# Mutating an antibody Fv against a DUF1992 protein

The target was a DUF1992 domain-containing protein from an Acidimicrobiia bacterium.

Target sequence: MPRPSDDFIEKAITDAIDAGEFSGLPGEGEPIAGLGDSYDPAWWAKSKIQKERAHDREMAVREDLPGLLRRAFAADTEGEAATRFSAINATLAAAAIPRLDEEALLDKWRRAQRP

Starting Fv, numbered sequentially along each chain: VH: QVQLVQSGAEVKKPGSSVKVSCKASGGTLSSLTFGWVRQAPGQGLEWVGSVSTTRGTANYARKFQGRVTITADKSSNIAYMELTSLRFEDTAVYYCARADFRHGLIKGEIEGIDLDVWGQGTTVTVSS VL: QSALTQPPSASGSPGQSVTISCTGTYNDIGGGKDVSWYQQHAGKVPKLMIFEKGRRSSGVPDRFSGSKSGNTASLTVSGLQAEDEADYYCSSWDSSLNALVFGGGTKLTVL

Predicted complex (target, then binder):
């Protein structure tokens, strides 16, 4: 079985991650502050904890992403590759990170199989 | 091919410090986690810690907490491991490696770390 | 504190199968953590062989396989060849130590 070029695969991974970084996970859409009649200190503490937990999940997934992509590109068959790319997007969705283009990734996997 | 090239061998006195560098090269490298593992003469492998250019923060094995600082420069793809208050038992070959982390979805806990590319090693000898 | 226990040595004749065990605790293998296996020839840097749920690293022959059950992982080398003579280390994450822990290593000798 032909192996993909390591340089080609590393570039494909880098390009996919860089595209995701430009899309970003925006901090936009913060709740409208000041419309309520009373201050709720528990609300502020809960909001901060939720943001910290969301950030931690995002950073963990982004840290995992290069390895996840390398393992997907190492798949021996197109079906296996497609399954792994789909699983990566499920992981990204669970962390509120924009999805990667599965068909573009799969096309790159196909190209890496050719001599 | 991704390669990790480390700085040269060091001979240090007890109580001093050493700083080992590890440069990643080859391909386009936008995100790396560098792991550090040491191996004393005739002994097995021991984890020191890691740093992620994605997170910008380091993780240290509890044994080394307070004596080790691991940093990375994303623009140059160089990681550094500095170990202070050197002792005779710190004599070892120090390896950097590319670390692929896998975290669990529910709690975000580390489920695995794979070290798939290794540097050539840097021998640090602590001798009086 | 958890530690991964490996036999210090293992041996087999060419063509035989050898299994190297790696036993941990609830803090690592028994806690559902993945097990990785590294091969180190004398004077060489370690090489990742097996990771995740028994997945082989690129270029590793299919005669190398890994499995785990409970607190114990196993590396099996079938069709033993002379070049398989090396030290083998298992590893797993231990959250209580905040460290990747390694086994003590198994020297595999091909007779």
């Amino acid at each position: 079985m032909p192996r993909p070029s390591d340089d080609f695969i590393e570039k494909a991974i880098t390009d996919a991650i860089d595209a995701g970084e430009f899309s970003g996970l925006p901090g936009e859409g913060e709740p409208i502050a000041g419309l309520g009649d009373s201050y709720d200190p528990a609300w502020w503490a809960k909001s901060k904890i939720q943001k910290e937990r969301a950030h931690d999940r995002e950073m963990a997934v982004r840290e995992d992403l290069p390895g996840l992509l390398r393992r997907a590109f190492a798949a021996d068959t197109e079906g296996e590759a497609a399954t792994r790319f789909s699983a990566i997007n499920a992981t990204l969705a669970a962390a509120a990170i924009p999805r990667l283009d599965e068909e573009a990734l799969l096309d790159k996997w196909r190209r890496a199989q050719r001599p | 091919q991704v390669q990790l090239v480390q700085s040269g061998a060091e001979v240090k006195k007890p109580g001093s410090s050493v700083k080992v560098s590890c440069k990643a090269s080859g391909g386009t490298l936008s995100s790396l986690t560098f792991g550090w593992v040491r191996q004393a003469p005739g002994q097995g492998l021991e984890w020191v810690g890691s740093v992620s250019t994605t997170r910008g923060t380091a993780n240290y094995a509890r044994k080394f907490q307070g004596r080790v600082t691991i940093t990375a420069d994303k623009s140059s793809n160089i990681a550094y491991m500095e170990l202070t208050s050197l002792r005779f038992e710190d004599t070892a070959v120090y390896y950097c490696a590319r670390a692929d982390f896998r975290h669990g979805l529910i709690k975000g806990e580390i489920e695995g770390i794979d070290l798939d590319v290794w540097g050539q090693g840097t021998t640090v000898t602590v001798s009086s | 504190q958890s530690a991964l226990t490996q036999p210090p040595s293992a041996s087999g004749s060419p063509g035989q199968s050898v299994t190297i065990s790696c036993t941990g605790t609830y803090n690592d293998i028994g806690g559902g953590k993945d097990v990785s296996w590294y091969q180190q020839h004398a004077g060489k840097v370690p090489k990742l062989m097996i990771f995740e749920k028994g997945r082989r690293s690129s270029g590793v022959p299919d005669r190398f396989s890994g499995s785990k059950s409970g607190n114990t992982a196993s590396l099996t080398v079938s069709g033993l060849q002379a070049e398989d003579e090396a030290d083998y280390y298992c590893s797993s994450w231990d959250s209580s130590l905040n460290a990747l822990v390694f086994g003590g290593g198994t020297k595999l000798t091909v007779l």

All structures and binding effects described here were predicted by computation, not measured.

## The VH loops facing target E63 to R71

The first design combined S to R at VH position 52 with D to Y at VH position 100, and its predicted binding was far inferior to the starting sequence's. VH S52 had only grazed target E63, while VH D100 had rested on target G67 and formed a salt bridge with R70. The mutant could not be placed reliably. Losing that bridge was a plausible cause, but the mutations were not separated, and both were dropped.

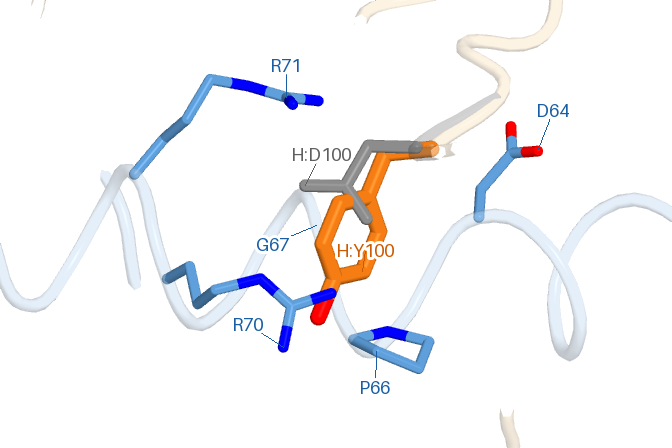
D to Y at VH position 100, overlaid on the parent pose, with the old side chain gray, the new one orange and target D64, P66, G67, R70 and R71 blue. These views use one predicted model apiece and draw its polar contacts as dashes; the text goes by what most predictions agree on, which may be fewer bonds.

Relative to the parent sequence, G to D at VH position 27 with R to N at VH position 102 seemed to strongly disfavor complex formation in the model. VH G27 had no lasting contact, and VH R102 only brushed target D64 and R71. Such sparse contacts did not explain why no dependable pose emerged. Neither mutation was kept.

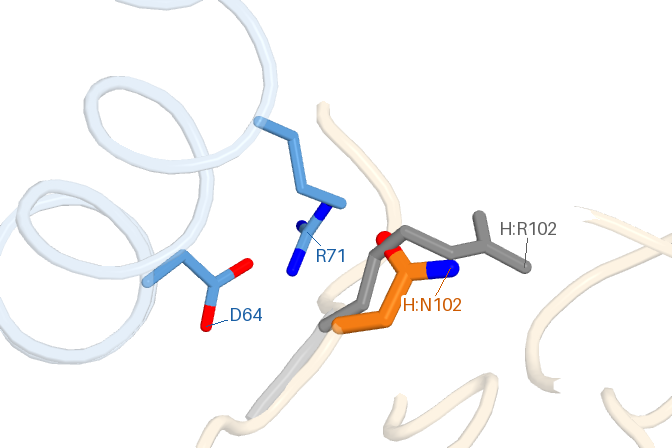
R to N at VH position 102, overlaid on the parent pose beside target D64 and R71.

## Near the target's N-terminus

S to G at VL position 58 made for an essentially unchanged binder in the prediction. The serine's glancing contact with target R3 disappeared, apparently at little cost. The parent sequence stayed.

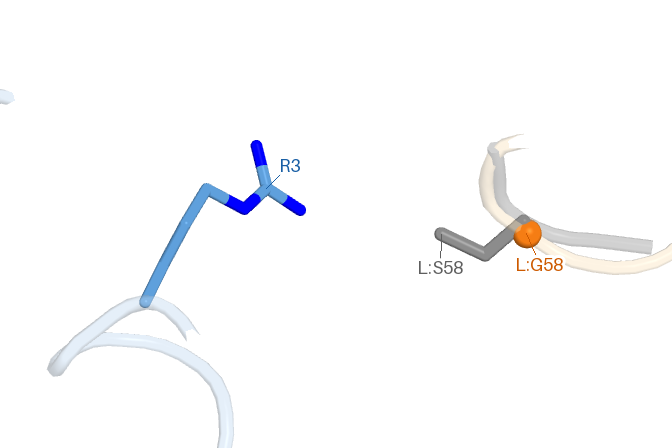
S to G at VL position 58, near target R3.

R to K at VH position 98 was predicted to weaken the interaction greatly. The arginine had formed a salt bridge with target E10 and lain against target R70 despite their like charges. Lysine preserved the charge but gave no reliable pose, suggesting that arginine's reach or flat guanidinium group mattered. Arginine was retained.

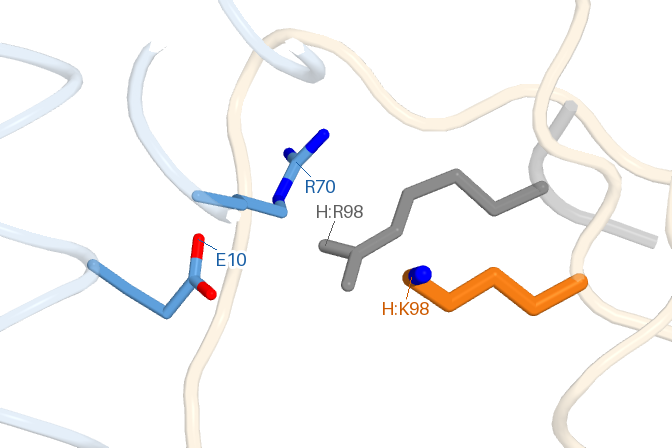
R to K at VH position 98, with target E10 and R70.

## CDR-H3 along the target helix

In the model, F to K at VH position 101 left the Fv no better or worse at binding. Packing against target E63 gave way to a salt bridge with it, and VH R55 picked up contact with target A60. The new charge pair may simply have offset the lost packing. The mutation was not carried forward.

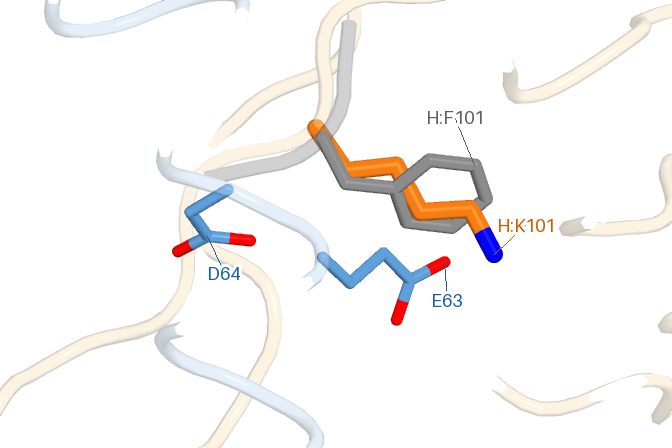
F to K at VH position 101, with target E63 and D64.

Carrying D to Q at VH position 100, the modelled complex appeared less stable than that of the parent sequence, and its pose was uncertain. Neutral glutamine could not reproduce aspartate's salt bridge with target R70. Together with the earlier tyrosine design, this suggested that a short acidic side chain suited the spot over target G67. Aspartate stayed.

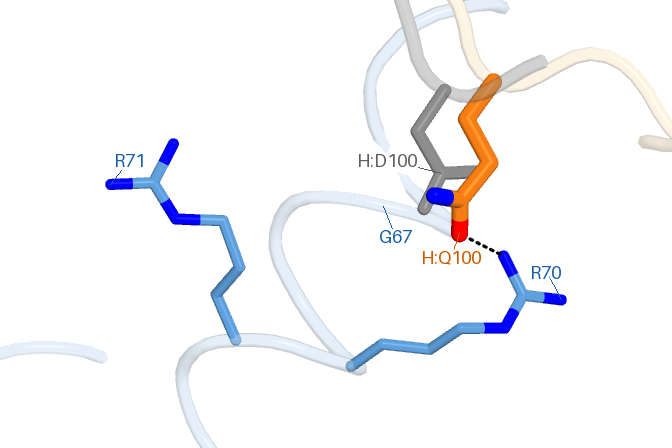
D to Q at VH position 100, with target G67, R70 and R71.

For predicted binding, H to R at VH position 103 made the Fv far inferior to the parent sequence. Histidine had sat against target A60 and D64, making both backbone and side-chain hydrogen bonds to D64. Arginine offered a complementary charge but yielded no trustworthy pose, perhaps because it was too long for that geometry. It was discarded.

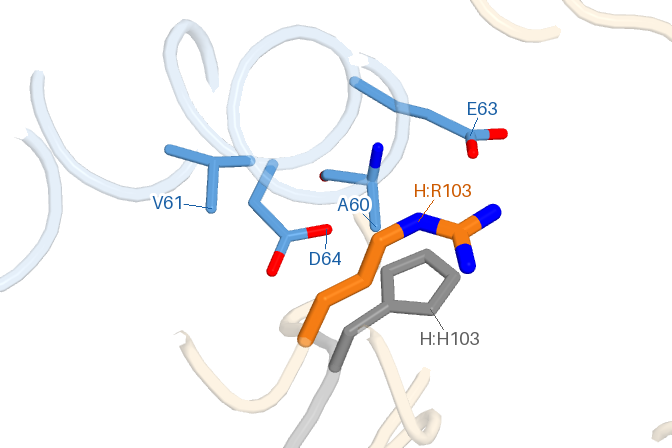
H to R at VH position 103, overlaid on the parent pose near target A60, V61, E63 and D64.

## CDR-H1 and CDR-H2 around target E63

S to Y at VH position 31 with T to L at VH position 54 was predicted to favor complex formation. VH S31 had scarcely reached target P66, whereas tyrosine lay against I17, R62 and P66 and hydrogen-bonded to R62. VH L54 kept threonine's contact with target R62 and added M59 and E63. Elsewhere, VH R102 settled against target R71.

The larger side chains probably filled unused space, though neither could be credited alone. This design became the parent sequence.

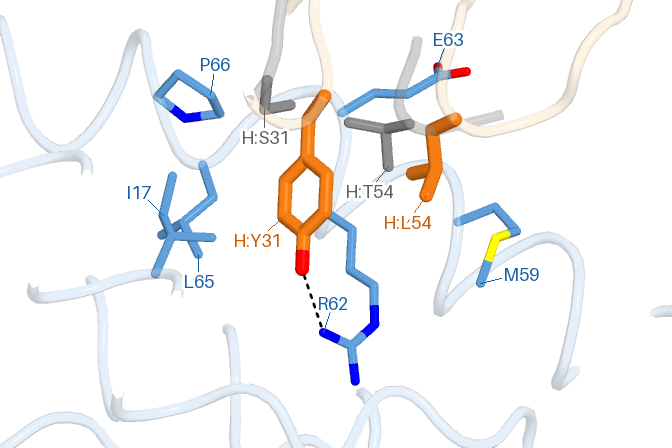
S to Y at VH position 31 and T to L at VH position 54, with target I17, M59, R62, E63, L65 and P66.

T to R at VH position 33 made for a better predicted binder. Threonine had made no consistent contact, but arginine formed salt bridges with target E63 and D64 and hydrogen-bonded to the E63 backbone. A long cation likely suited this acidic pair.

Other contacts shifted too. VH Y31 moved its hydrogen bond from target R62 to E21, VH L54 lost contact with target R62, and VL R55 moved from target R71 to A74. The mutation joined the parent sequence.

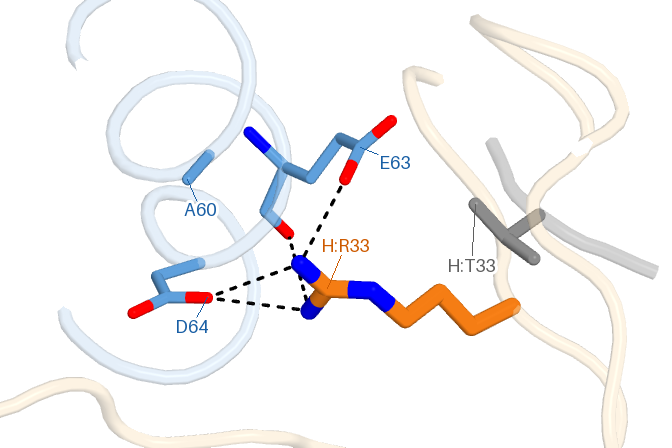
T to R at VH position 33, with target A60, E63 and D64.

## CDR-H3 beside target T91

L to V at VH position 105 left the computed interaction about where it was. Valine still touched target T91 and added a backbone hydrogen bond to target R57, while VH R55 reached target D56. The extra contacts brought no evident benefit, and leucine stayed.

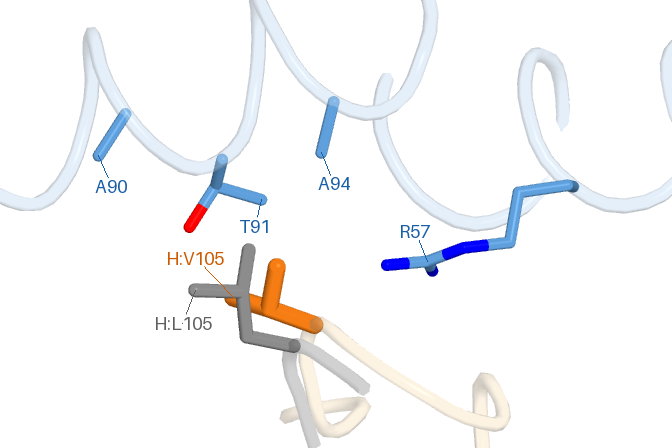
L to V at VH position 105, with target R57, A90, T91 and A94.

## CDR-H1 between target I17 and P66

In the model, Y to S at VH position 31 left the Fv worse at binding. Tyrosine had spanned target I17, E21, R62, E63 and P66, but serine touched only P66. Several other contacts also went, including the salt bridge from VH D116 to target R70. This reversion isolated a contribution from tyrosine in this background, and VH Y31 was kept.

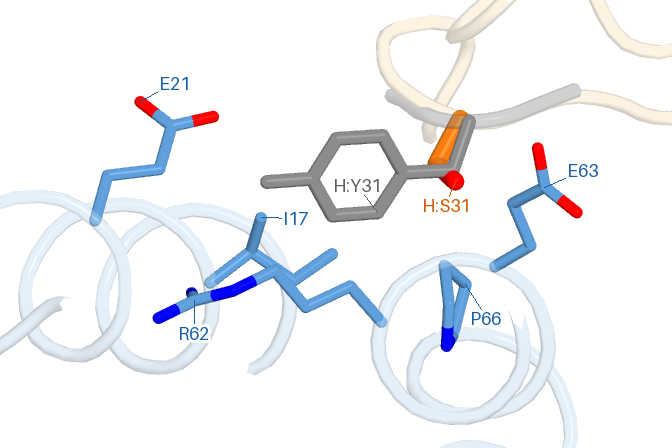
Y to S at VH position 31, with target I17, E21, R62, E63 and P66.

With Y to T at VH position 31 and R to S at VH position 55, the predicted complex appeared about as stable as that of the parent sequence. Threonine held none of tyrosine's contacts. At VH position 55, hydrogen bonds to target E63 replaced the salt bridge to it and the packing on M59. VH S30 and L32 gained contacts with target R70 and P66, respectively, while VH T28 let go of target E10 and I13.

This rearrangement may have compensated for the missing ring, so tyrosine was apparently not the only workable option. The parent sequence was retained.

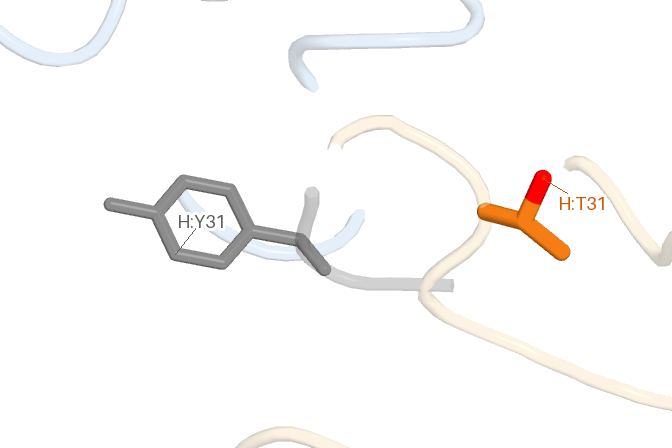
Y to T at VH position 31, with the parent Fv overlaid on the new pose and no target residue near enough to draw.

## VL and CDR-H3 around target R71

L to D at VH position 105 with F to Y at VL position 51 put predicted binding on par with the parent sequence. Aspartate gave up the contact with target T91, and tyrosine only skimmed target R71 and A74, where phenylalanine had pressed against R71. Along with the valine result, this suggested that VH position 105 was tolerant. Neither mutation was adopted.

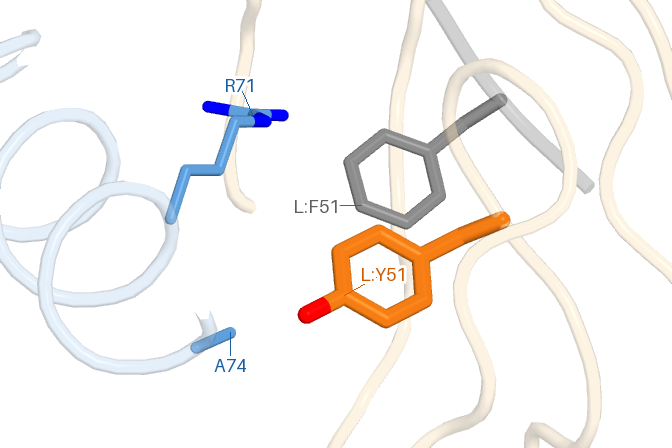
F to Y at VL position 51, with target R71 and A74.

Relative to the parent sequence, R to F at VH position 102 seemed to favor complex formation in the model. Arginine had put a positive charge against target R71, whereas phenylalanine covered target G67, L68 and R71. VL D34 gained a salt bridge to target R71, and VH Y31 regained its hydrogen bond to target R62. Relief of repulsion and added nonpolar packing probably both helped. The mutation was carried forward.

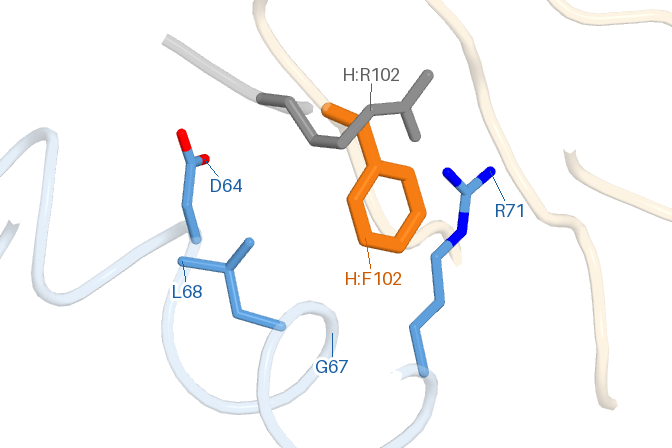
R to F at VH position 102, with target D64, G67, L68 and R71.

## The flanks at target D18 and R84

S to E at VH position 30 with E to Q at VL position 52 made for a worse predicted binder. VH E30 still touched target I17 but brought a negative charge close to target D18. VL Q52 lost glutamate's salt bridges to target R71 and R84, leaving packing on R71 and a hydrogen bond to R84. VL R55 also lost its hydrogen bond to the target A74 backbone. Either charge change could have been responsible, and both were dropped.

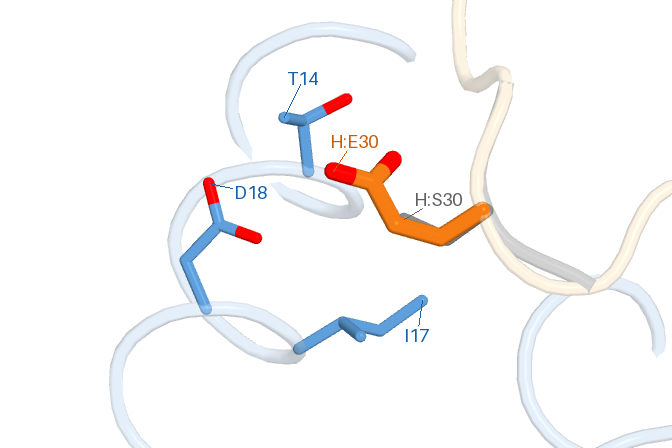
S to E at VH position 30, with target T14, I17 and D18.

## The whole interface

The best design carried VH Y31, R33, L54 and F102, with VL unchanged. It was predicted to bind far better than the starting Fv, and its interface was modelled with confidence.

Final sequence: VH: QVQLVQSGAEVKKPGSSVKVSCKASGGTLSYLRFGWVRQAPGQGLEWVGSVSTLRGTANYARKFQGRVTITADKSSNIAYMELTSLRFEDTAVYYCARADFFHGLIKGEIEGIDLDVWGQGTTVTVSS VL: QSALTQPPSASGSPGQSVTISCTGTYNDIGGGKDVSWYQQHAGKVPKLMIFEKGRRSSGVPDRFSGSKSGNTASLTVSGLQAEDEADYYCSSWDSSLNALVFGGGTKLTVL

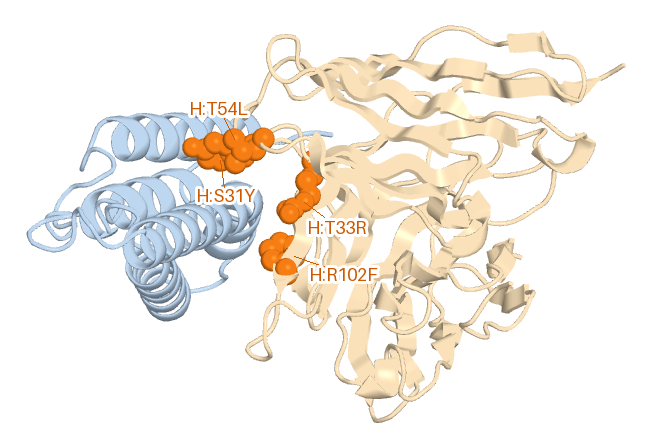
The final complex, with the target pale blue, the Fv pale orange and the mutated side chains as orange spheres.

The predictions favored matching the charges along the target helix. Target E63 and D64 suited a long cation at VH position 33 and a hydrogen-bonding histidine at VH position 103. Target R70 paired with acidic VH D100 and D116, and target R71 with VH D114, VL D34 and VL E52. On the N-terminal helix, target E10 paired with VH R98.

They also favored an aromatic ring at VH position 102, over target G67 and L68, and tyrosine rather than serine at VH position 31, between target I17 and P66. VH L54 added packing on target M59, though its own effect was never isolated.

The changes to avoid, by these predictions, were neutralizing VH D100, swapping VH R98 for lysine and replacing VH H103 with arginine. A cation beside target R71 also looked unfavorable, as did adding an acid near target D18 while removing the one at VL position 52.